The target is a sigma factor-like helix-turn-helix DNA-binding protein from Pseudomonadota.

Target sequence: MGTQHEHEYRIEELERKVAGLQRQMSIQRAIQNKDRSEIQRRLRDLEIKAAVERGLPQKEVAKIYDLSAARVSQIYREARKKA

Starting binder sequence: SEELLKEIDELLAQLSPEEQEEADSLVNAAVSGSVPASEIIKEIKKLAKKDPEVAKLIVKILRAFAKLFEDPDLEDLADKLEDLVDEYEAEAAQ

In silico complex, binder last:
Amino acid sequence: MGTQHEHEYRIEELERKVAGLQRQMSIQRAIQNKDRSEIQRRLRDLEIKAAVERGLPQKEVAKIYDLSAARVSQIYREARKKA
Amino acid sequence: SEELLKEIDELLAQLSPEEQEEADSLVNAAVSGSVPASEIIKEIKKLAKKDPEVAKLIVKILRAFAKLFEDPDLEDLADKLEDLVDEYEAEAAQ
Repeated sequence: MGTQHEHEYRIEELERKVAGLQRQMSIQRAIQNKDRSEIQRRLRDLEIKAAVERGLPQKEVAKIYDLSAARVSQIYREARKKA
Repeated sequence: SEELLKEIDELLAQLSPEEQEEADSLVNAAVSGSVPASEIIKEIKKLAKKDPEVAKLIVKILRAFAKLFEDPDLEDLADKLEDLVDEYEAEAAQ
């Protein structure tokens, strides 16, 4: 039992709850996609290390991989530490 | 962190349902590495021309995810996108 205004209020409340759940699901999807990308990142970092070691300027490598030169420098330093 | 998750939720809540779908698509593409960063930049550029405030919100969402994941690659992308959106915002303001 309820008036038209009570039904409209309850519908609006449900819509807000659904919107909130949809945002939470979107956040969880991003988290899952991040976890799945780790292997591809490690491969890319190995490729960057190899390119720099072949003598490519780090600015050129940055352009190829759509990264900043600073990020390429960081990747290279981190990859060398593991050697 | 719970604070970054709350920030992301609050930013998403400022978008319409259609804008949230676009944000979700761009975020997942960037996070997964499924498309080159240049394609993400191209899409944000199109959006910034149409609605710089929406583009700014989406970039803030990307930055929050970059902090959440502690992902330097995503931080780098967010830096480039922020500069891009600021340029279009300045042009729109005259």

Every structure here is computed, and every binding outcome is a prediction drawn from those structures rather than a measurement.

The first variant changes the binder's alanine 37 to proline, which is predicted to be severely damaging. Ala37, in the third helix, rests against the target's Asp66, whereas the variant has no reliable binding pose. Proline restricts the backbone and lacks an amide hydrogen, but the contacts do not reveal whether either property is responsible.

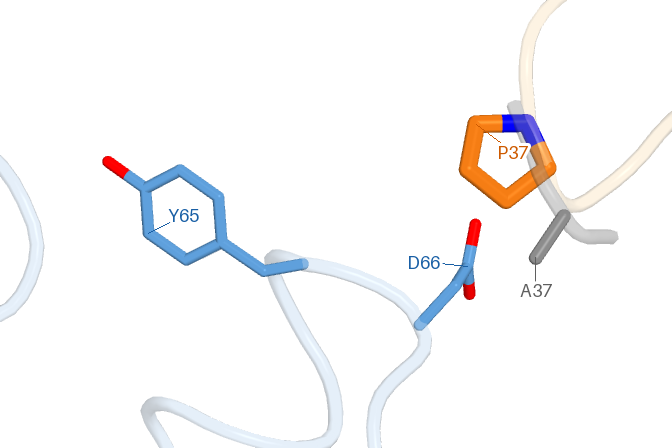
Alanine 37 to proline, overlaid on the earlier pose near target Tyr65 and Asp66, with the old side chain gray, the new one orange and target residues blue. The close-ups each come from a single predicted structure, whose polar contacts are dashed; the text follows the consensus of the predictions, so the two can differ.

Changing asparagine 28 to glutamine, in the second helix, is predicted to strengthen binding. Asparagine lies against target Arg29 and hydrogen-bonds to Asn33 and the backbone of Ala30. Glutamine keeps these interactions, adds a hydrogen bond to the backbone of Ser26 and packs against Ala30. Its extra methylene probably lets the same amide chemistry reach more of the target helix. This variant becomes the best design so far.

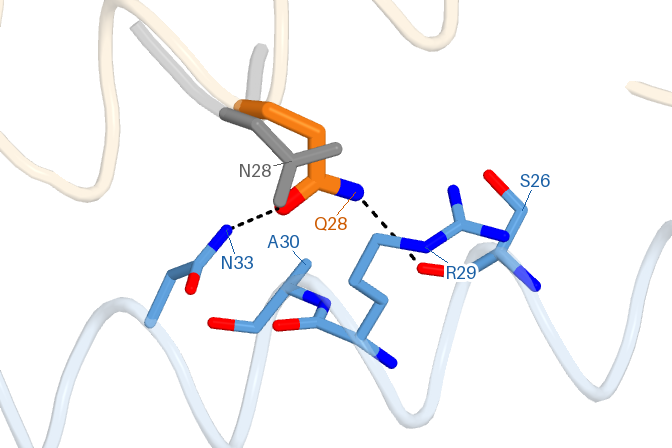
Asparagine 28 to glutamine beside target Ser26, Arg29, Ala30 and Asn33.

A turn along that binder helix, valine 31 to glutamine is expected to reduce affinity sharply. Valine sits against the target's Asn33 and Lys34, and with glutamine no dependable complex emerges. Although those neighbors have polar tips, their side chains offer nonpolar carbon nearer the backbone, which may suit a hydrocarbon better than an amide. Valine stays.

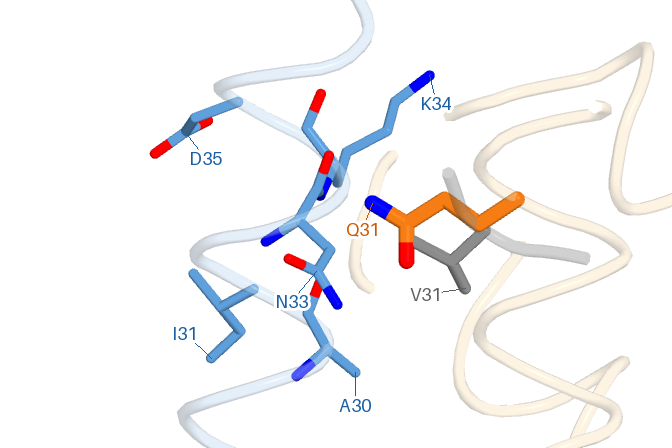
Valine 31 to glutamine, overlaid on the earlier pose near target Ala30, Asn33 and Lys34.

The next variant combines leucine 5 to isoleucine, alanine 13 to glycine, alanine 37 to arginine and proline 72 to alanine. Predicted affinity is much lower. Originally, Ala13 packs against target Arg23 and Pro72 against Arg71, while Leu5 grazes Ile27 and Ile31 and Ala37 grazes Asp66. The variant's placement is uncertain. Trimming small packing surfaces and loosening the first helix with glycine could both contribute, but no swap can be singled out.

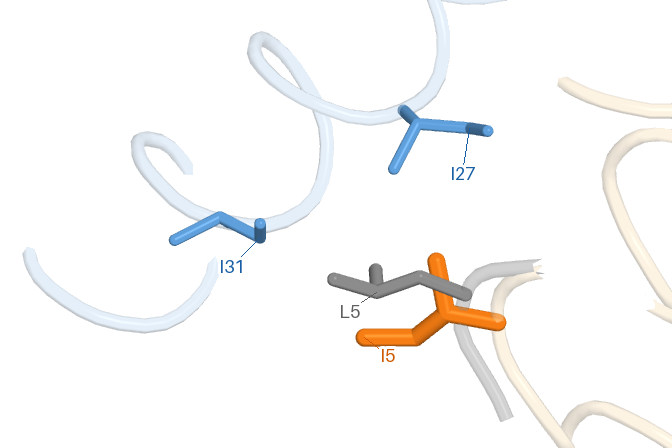
Leucine 5 to isoleucine, overlaid on the earlier pose near target Ile27 and Ile31.

Lysine 80 to arginine, in the fifth helix, is predicted to be tolerated, with essentially no change in binding. Lysine only skims the target loop of Asp66, Leu67 and Ser68. Arginine retains the positive charge and donates a hydrogen bond to the Asp66 backbone. The bond brings no clear benefit, perhaps because water competes for it, and the swap is not kept.

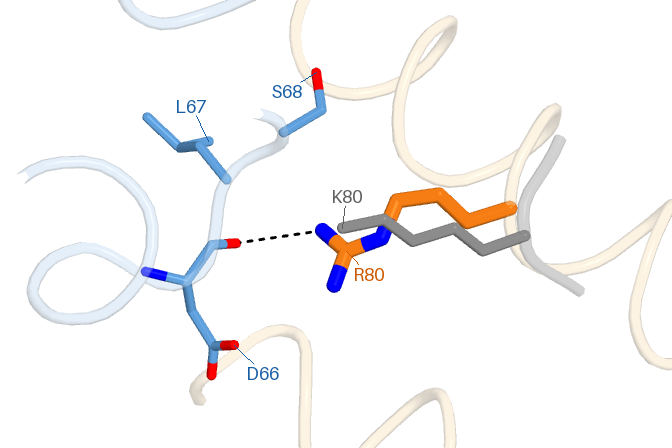
Lysine 80 to arginine beside target Asp66, Leu67 and Ser68.

Together, isoleucine 8 to phenylalanine, leucine 12 to glutamine, valine 31 to serine and proline 36 to glutamate are expected to hurt badly. The binder's Ile8 and Leu12 cover target Ile27, with Leu12 also meeting Arg23, and the variant has no convincing docked arrangement. It crowds in a ring, makes positions 12 and 31 polar, and places an acid near the target's acidic Asp66. Any of these could be costly.

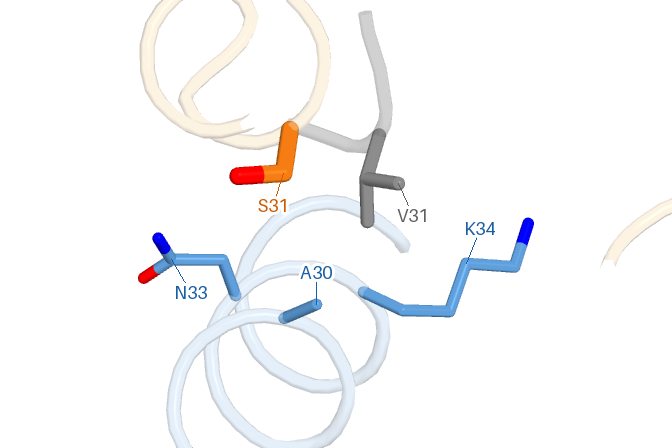
Valine 31 to serine, overlaid on the earlier pose near target Ala30, Asn33 and Lys34.

Valine 31 to lysine, serine 38 to asparagine, phenylalanine 65 to methionine and aspartate 71 to tryptophan are jointly predicted to weaken binding greatly. Beforehand, binder Ser38 hydrogen-bonds to target Asp66, Phe65 lies on Ile27 and Ala30, and Asp71 forms a salt bridge with Lys34. No trustworthy pose remains. One plausible difficulty is that target Lys34 loses its acidic partner while gaining a positive neighbor at binder position 31.

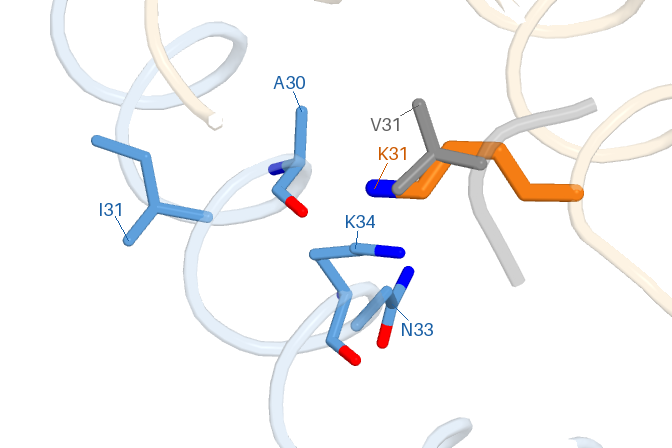
Valine 31 to lysine, overlaid on the earlier pose near target Ala30, Asn33 and Lys34.

With alanine 13 to glycine, proline 36 to alanine, alanine 37 to glutamate and lysine 80 to alanine, predicted affinity is lower. Glycine merely brushes target Arg23, where alanine had packed, and Ala80 no longer reaches the target. Binder positions 36 and 37 stay in light contact with Asp66. Reduced packing and a more negative surface facing that aspartate may account for the decline.

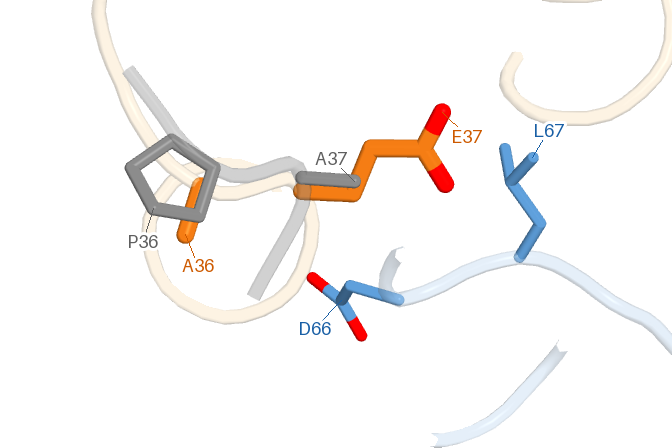
Alanine 37 to glutamate and proline 36 to alanine near target Asp66 and Leu67.

Another variant carries leucine 5 to lysine, serine 32 to asparagine, serine 38 to arginine and aspartate 76 to serine. The set is predicted to be tolerated, leaving affinity about level. Binder positions 5 and 32 remain peripheral, while 38 and 76 give up their hydrogen bonds to target Asp66 and Ser68. The binder's Gln28 and Asp71 also lose some contact, but its Leu68 now packs on target Ile31. That gain may offset the losses, or the lost bonds may matter little. The best design so far is unchanged.

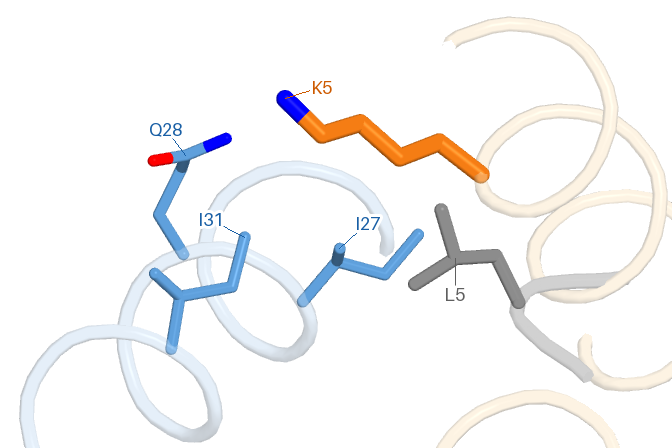
Leucine 5 to lysine near target Ile27, Gln28 and Ile31.

Serine 32 to alanine, proline 36 to methionine, aspartate 71 to asparagine and aspartate 73 to proline are predicted to be highly damaging as a group. Binder positions 32 and 36 have only marginal contacts, but Asp71 pairs with target Lys34, and Asp73 with Arg44 and Arg71. The variant cannot be placed with confidence. Removing both negative charges opposite this basic patch is a likely cause, and proline may also disturb the fifth helix.

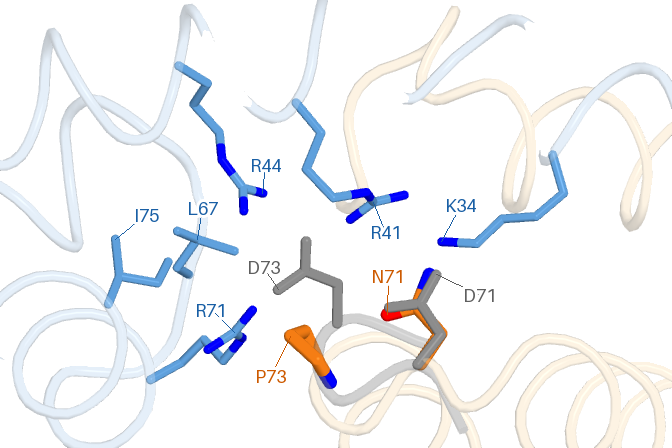
Aspartate 73 to proline and aspartate 71 to asparagine, overlaid on the earlier pose near target Lys34, Arg41, Arg44 and Arg71.

The combination of isoleucine 8 to valine, leucine 12 to isoleucine, phenylalanine 69 to tyrosine and proline 72 to lysine is expected to reduce affinity steeply. The first two swaps reshape the binder's cover over target Ile27, and the third adds a hydroxyl to the ring lying on Ile31 and Lys34. The last puts a positive charge where proline meets target Arg71. With the pose in doubt, poor fit and repulsion both remain possible explanations.

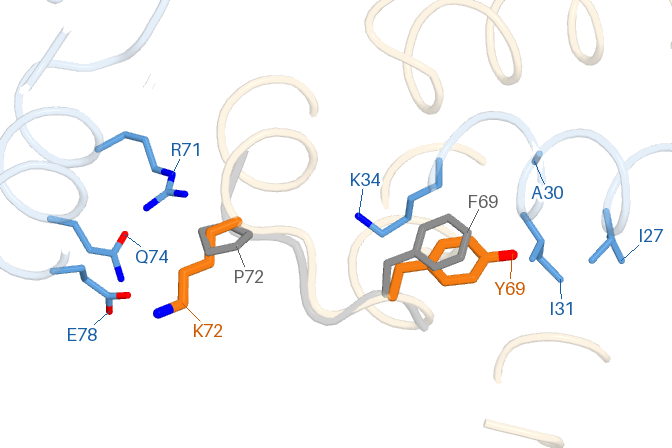
Phenylalanine 69 to tyrosine and proline 72 to lysine near target Ile31, Lys34, Arg71 and Gln74.

For aspartate 9 to leucine, phenylalanine 69 to leucine and proline 72 to lysine, predicted affinity is far lower, and no credible complex forms. The binder's Asp9 makes a salt bridge with target Arg23 and a hydrogen bond with Gln24, which a leucine side chain cannot reproduce. Leu69 also offers less surface than the aromatic ring. Lys72 is shared with the preceding variant, making it a suspect without isolating its effect.

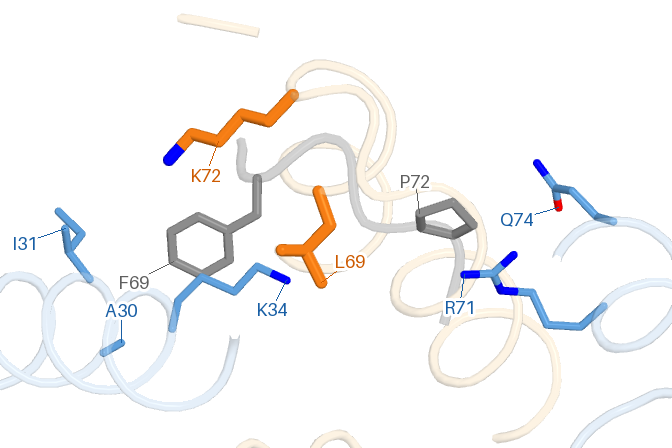
Proline 72 to lysine and phenylalanine 69 to leucine, overlaid on the earlier pose near target Ile31, Lys34 and Arg71.

Valine 31 to isoleucine, glycine 33 to methionine, alanine 37 to proline and lysine 80 to arginine are together predicted to strengthen binding greatly. Isoleucine preserves the packing on target Asn33 and Lys34 and extends it to Ala30, while its backbone hydrogen-bonds to Ser37. Glycine 33, in a binder loop, has no lasting contact, but methionine lies across target Ser37, Arg41 and Arg44, plausibly using the arginines' hydrocarbon stems. Pro37 packs against target Asp66, and Arg80 bonds to that residue's backbone.

Elsewhere, binder Ser32 and Phe69 gain packing, while Asp9 lets go of target Gln24 and Leu12 of Ile27. Since Pro37 alone is predicted to be damaging in the starting design and Arg80 alone to be neutral, Ile31 and Met33 are attractive explanations, though neither is tested separately. The proline's effect evidently depends on its context. All four swaps enter the best design so far.

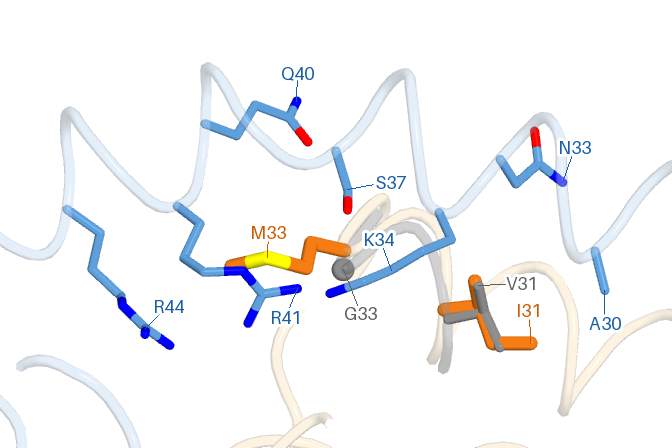
Valine 31 to isoleucine and glycine 33 to methionine beside target Ala30, Asn33, Lys34, Ser37, Arg41 and Arg44.

On this background, serine 38 to asparagine, alanine 64 to leucine and leucine 84 to alanine are expected to enhance affinity. Serine already hydrogen-bonds to target Asp66, and with asparagine come packing and a bond through the binder's backbone as well. Positions 64 and 84 have no sustained target contact before or after, but could influence how the binder's helices settle. Binder Leu12 regains target Ile27, while Phe69 loses Ala30. The closer fit around Asp66 may help, although the credit belongs to the set, which is carried forward.

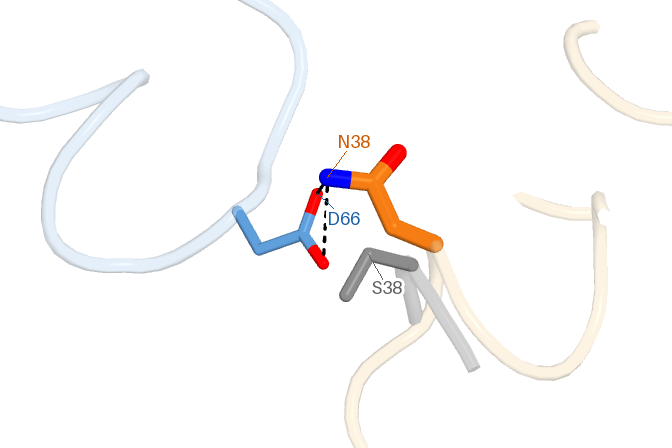
Serine 38 to asparagine beside target Asp66.

Aspartate 9 to alanine, alanine 13 to glycine, asparagine 38 to serine and proline 72 to alanine are expected to hurt considerably. The first two remove the binder's salt bridge and some of its packing at target Arg23. The others shorten the side chains meeting target Asp66 and Arg71. The model finds no secure pose, possibly because several separate supports are cut back at once.

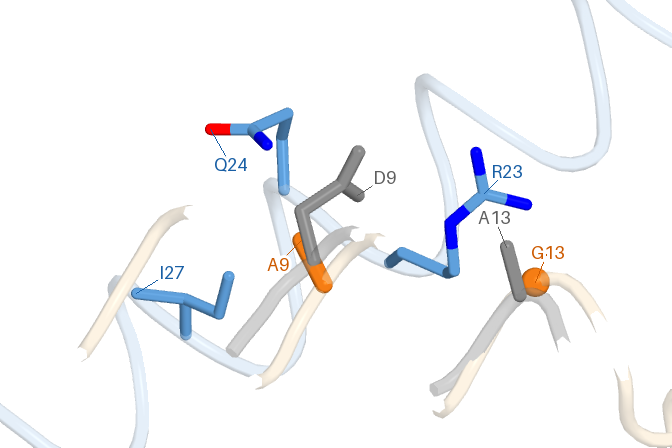
Aspartate 9 to alanine and alanine 13 to glycine, overlaid on the earlier pose near target Arg23, Gln24 and Ile27.

Leucine 5 to isoleucine, alanine 13 to asparagine, proline 37 to aspartate and aspartate 76 to leucine are predicted to weaken binding substantially. There are local gains: binder Ile5 packs on target Ile27, Asn13 hydrogen-bonds to Arg23, and Leu68 meets Ile31. However, Asp37 loses the proline's contact with target Asp66, perhaps through repulsion, and Leu76 loses the aspartate's hold on Ser68 and Arg71. The binder's Gln28 also sheds its bonds to the target backbone, and its Asp71 comes close to the like-charged target Glu38. The whole interface seems to shift unfavorably.

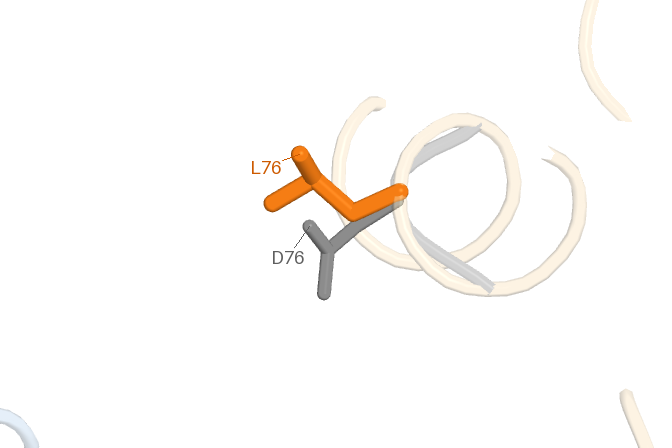
Aspartate 76 to leucine, with the old binder overlaid on the new pose and no target residue near enough to be drawn.

The best design overall therefore carries Gln28, Ile31, Met33, Pro37, Asn38, Leu64, Arg80 and Ala84. Its interface is modelled with confidence, and its predicted affinity is much higher than that of the starting binder.

Final binder sequence: SEELLKEIDELLAQLSPEEQEEADSLVQAAISMSVPPNEIIKEIKKLAKKDPEVAKLIVKILRLFAKLFEDPDLEDLADRLEDAVDEYEAEAAQ

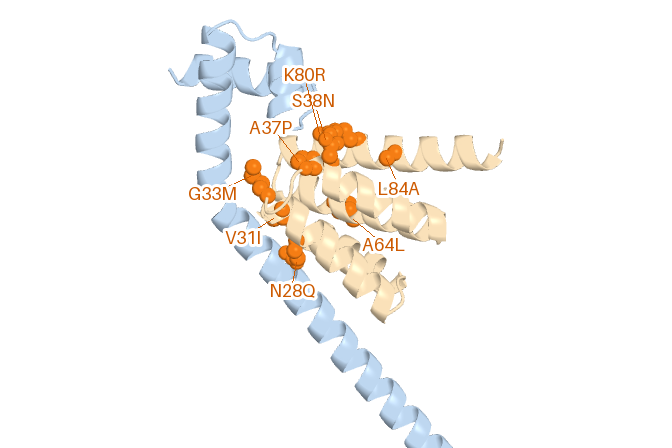
The final complex, with the target pale blue, the binder pale orange and side chains that differ from the start as orange spheres.

For this target, the predictions favor a nonpolar strip along the helix bearing Ile27, Ala30, Ile31 and Lys34, supplied by the binder's Ile8, Leu12, Ile31, Phe65 and Phe69. Methionine at binder position 33 extends that cover toward target Arg41 and Arg44. The clearest individual preferences are for glutamine over asparagine at position 28, where it reaches more of the target backbone, and for a branched hydrocarbon over glutamine at position 31.

Around this strip, the favored design answers positive charges with aspartates: binder Asp9 faces target Arg23, Asp24 faces Arg29, Asp71 faces Lys34, and Asp73 faces Arg44 and Arg71. Binder Ala13 and Pro72 add compact packing against target Arg23 and Arg71. At the target loop, binder Pro37, Asn38 and Arg80 surround Asp66 while Asp76 bonds to Ser68, although these loop contacts appear more dependent on context.

The predictions argue against polar side chains at binder position 31. With less certainty, because the swaps come in groups, they also discourage removing the salt-bridging aspartates, reshaping the nonpolar strip at positions 8, 12, 65 and 69, using glycine at 13, replacing Pro72, and placing acids next to the target's Asp66.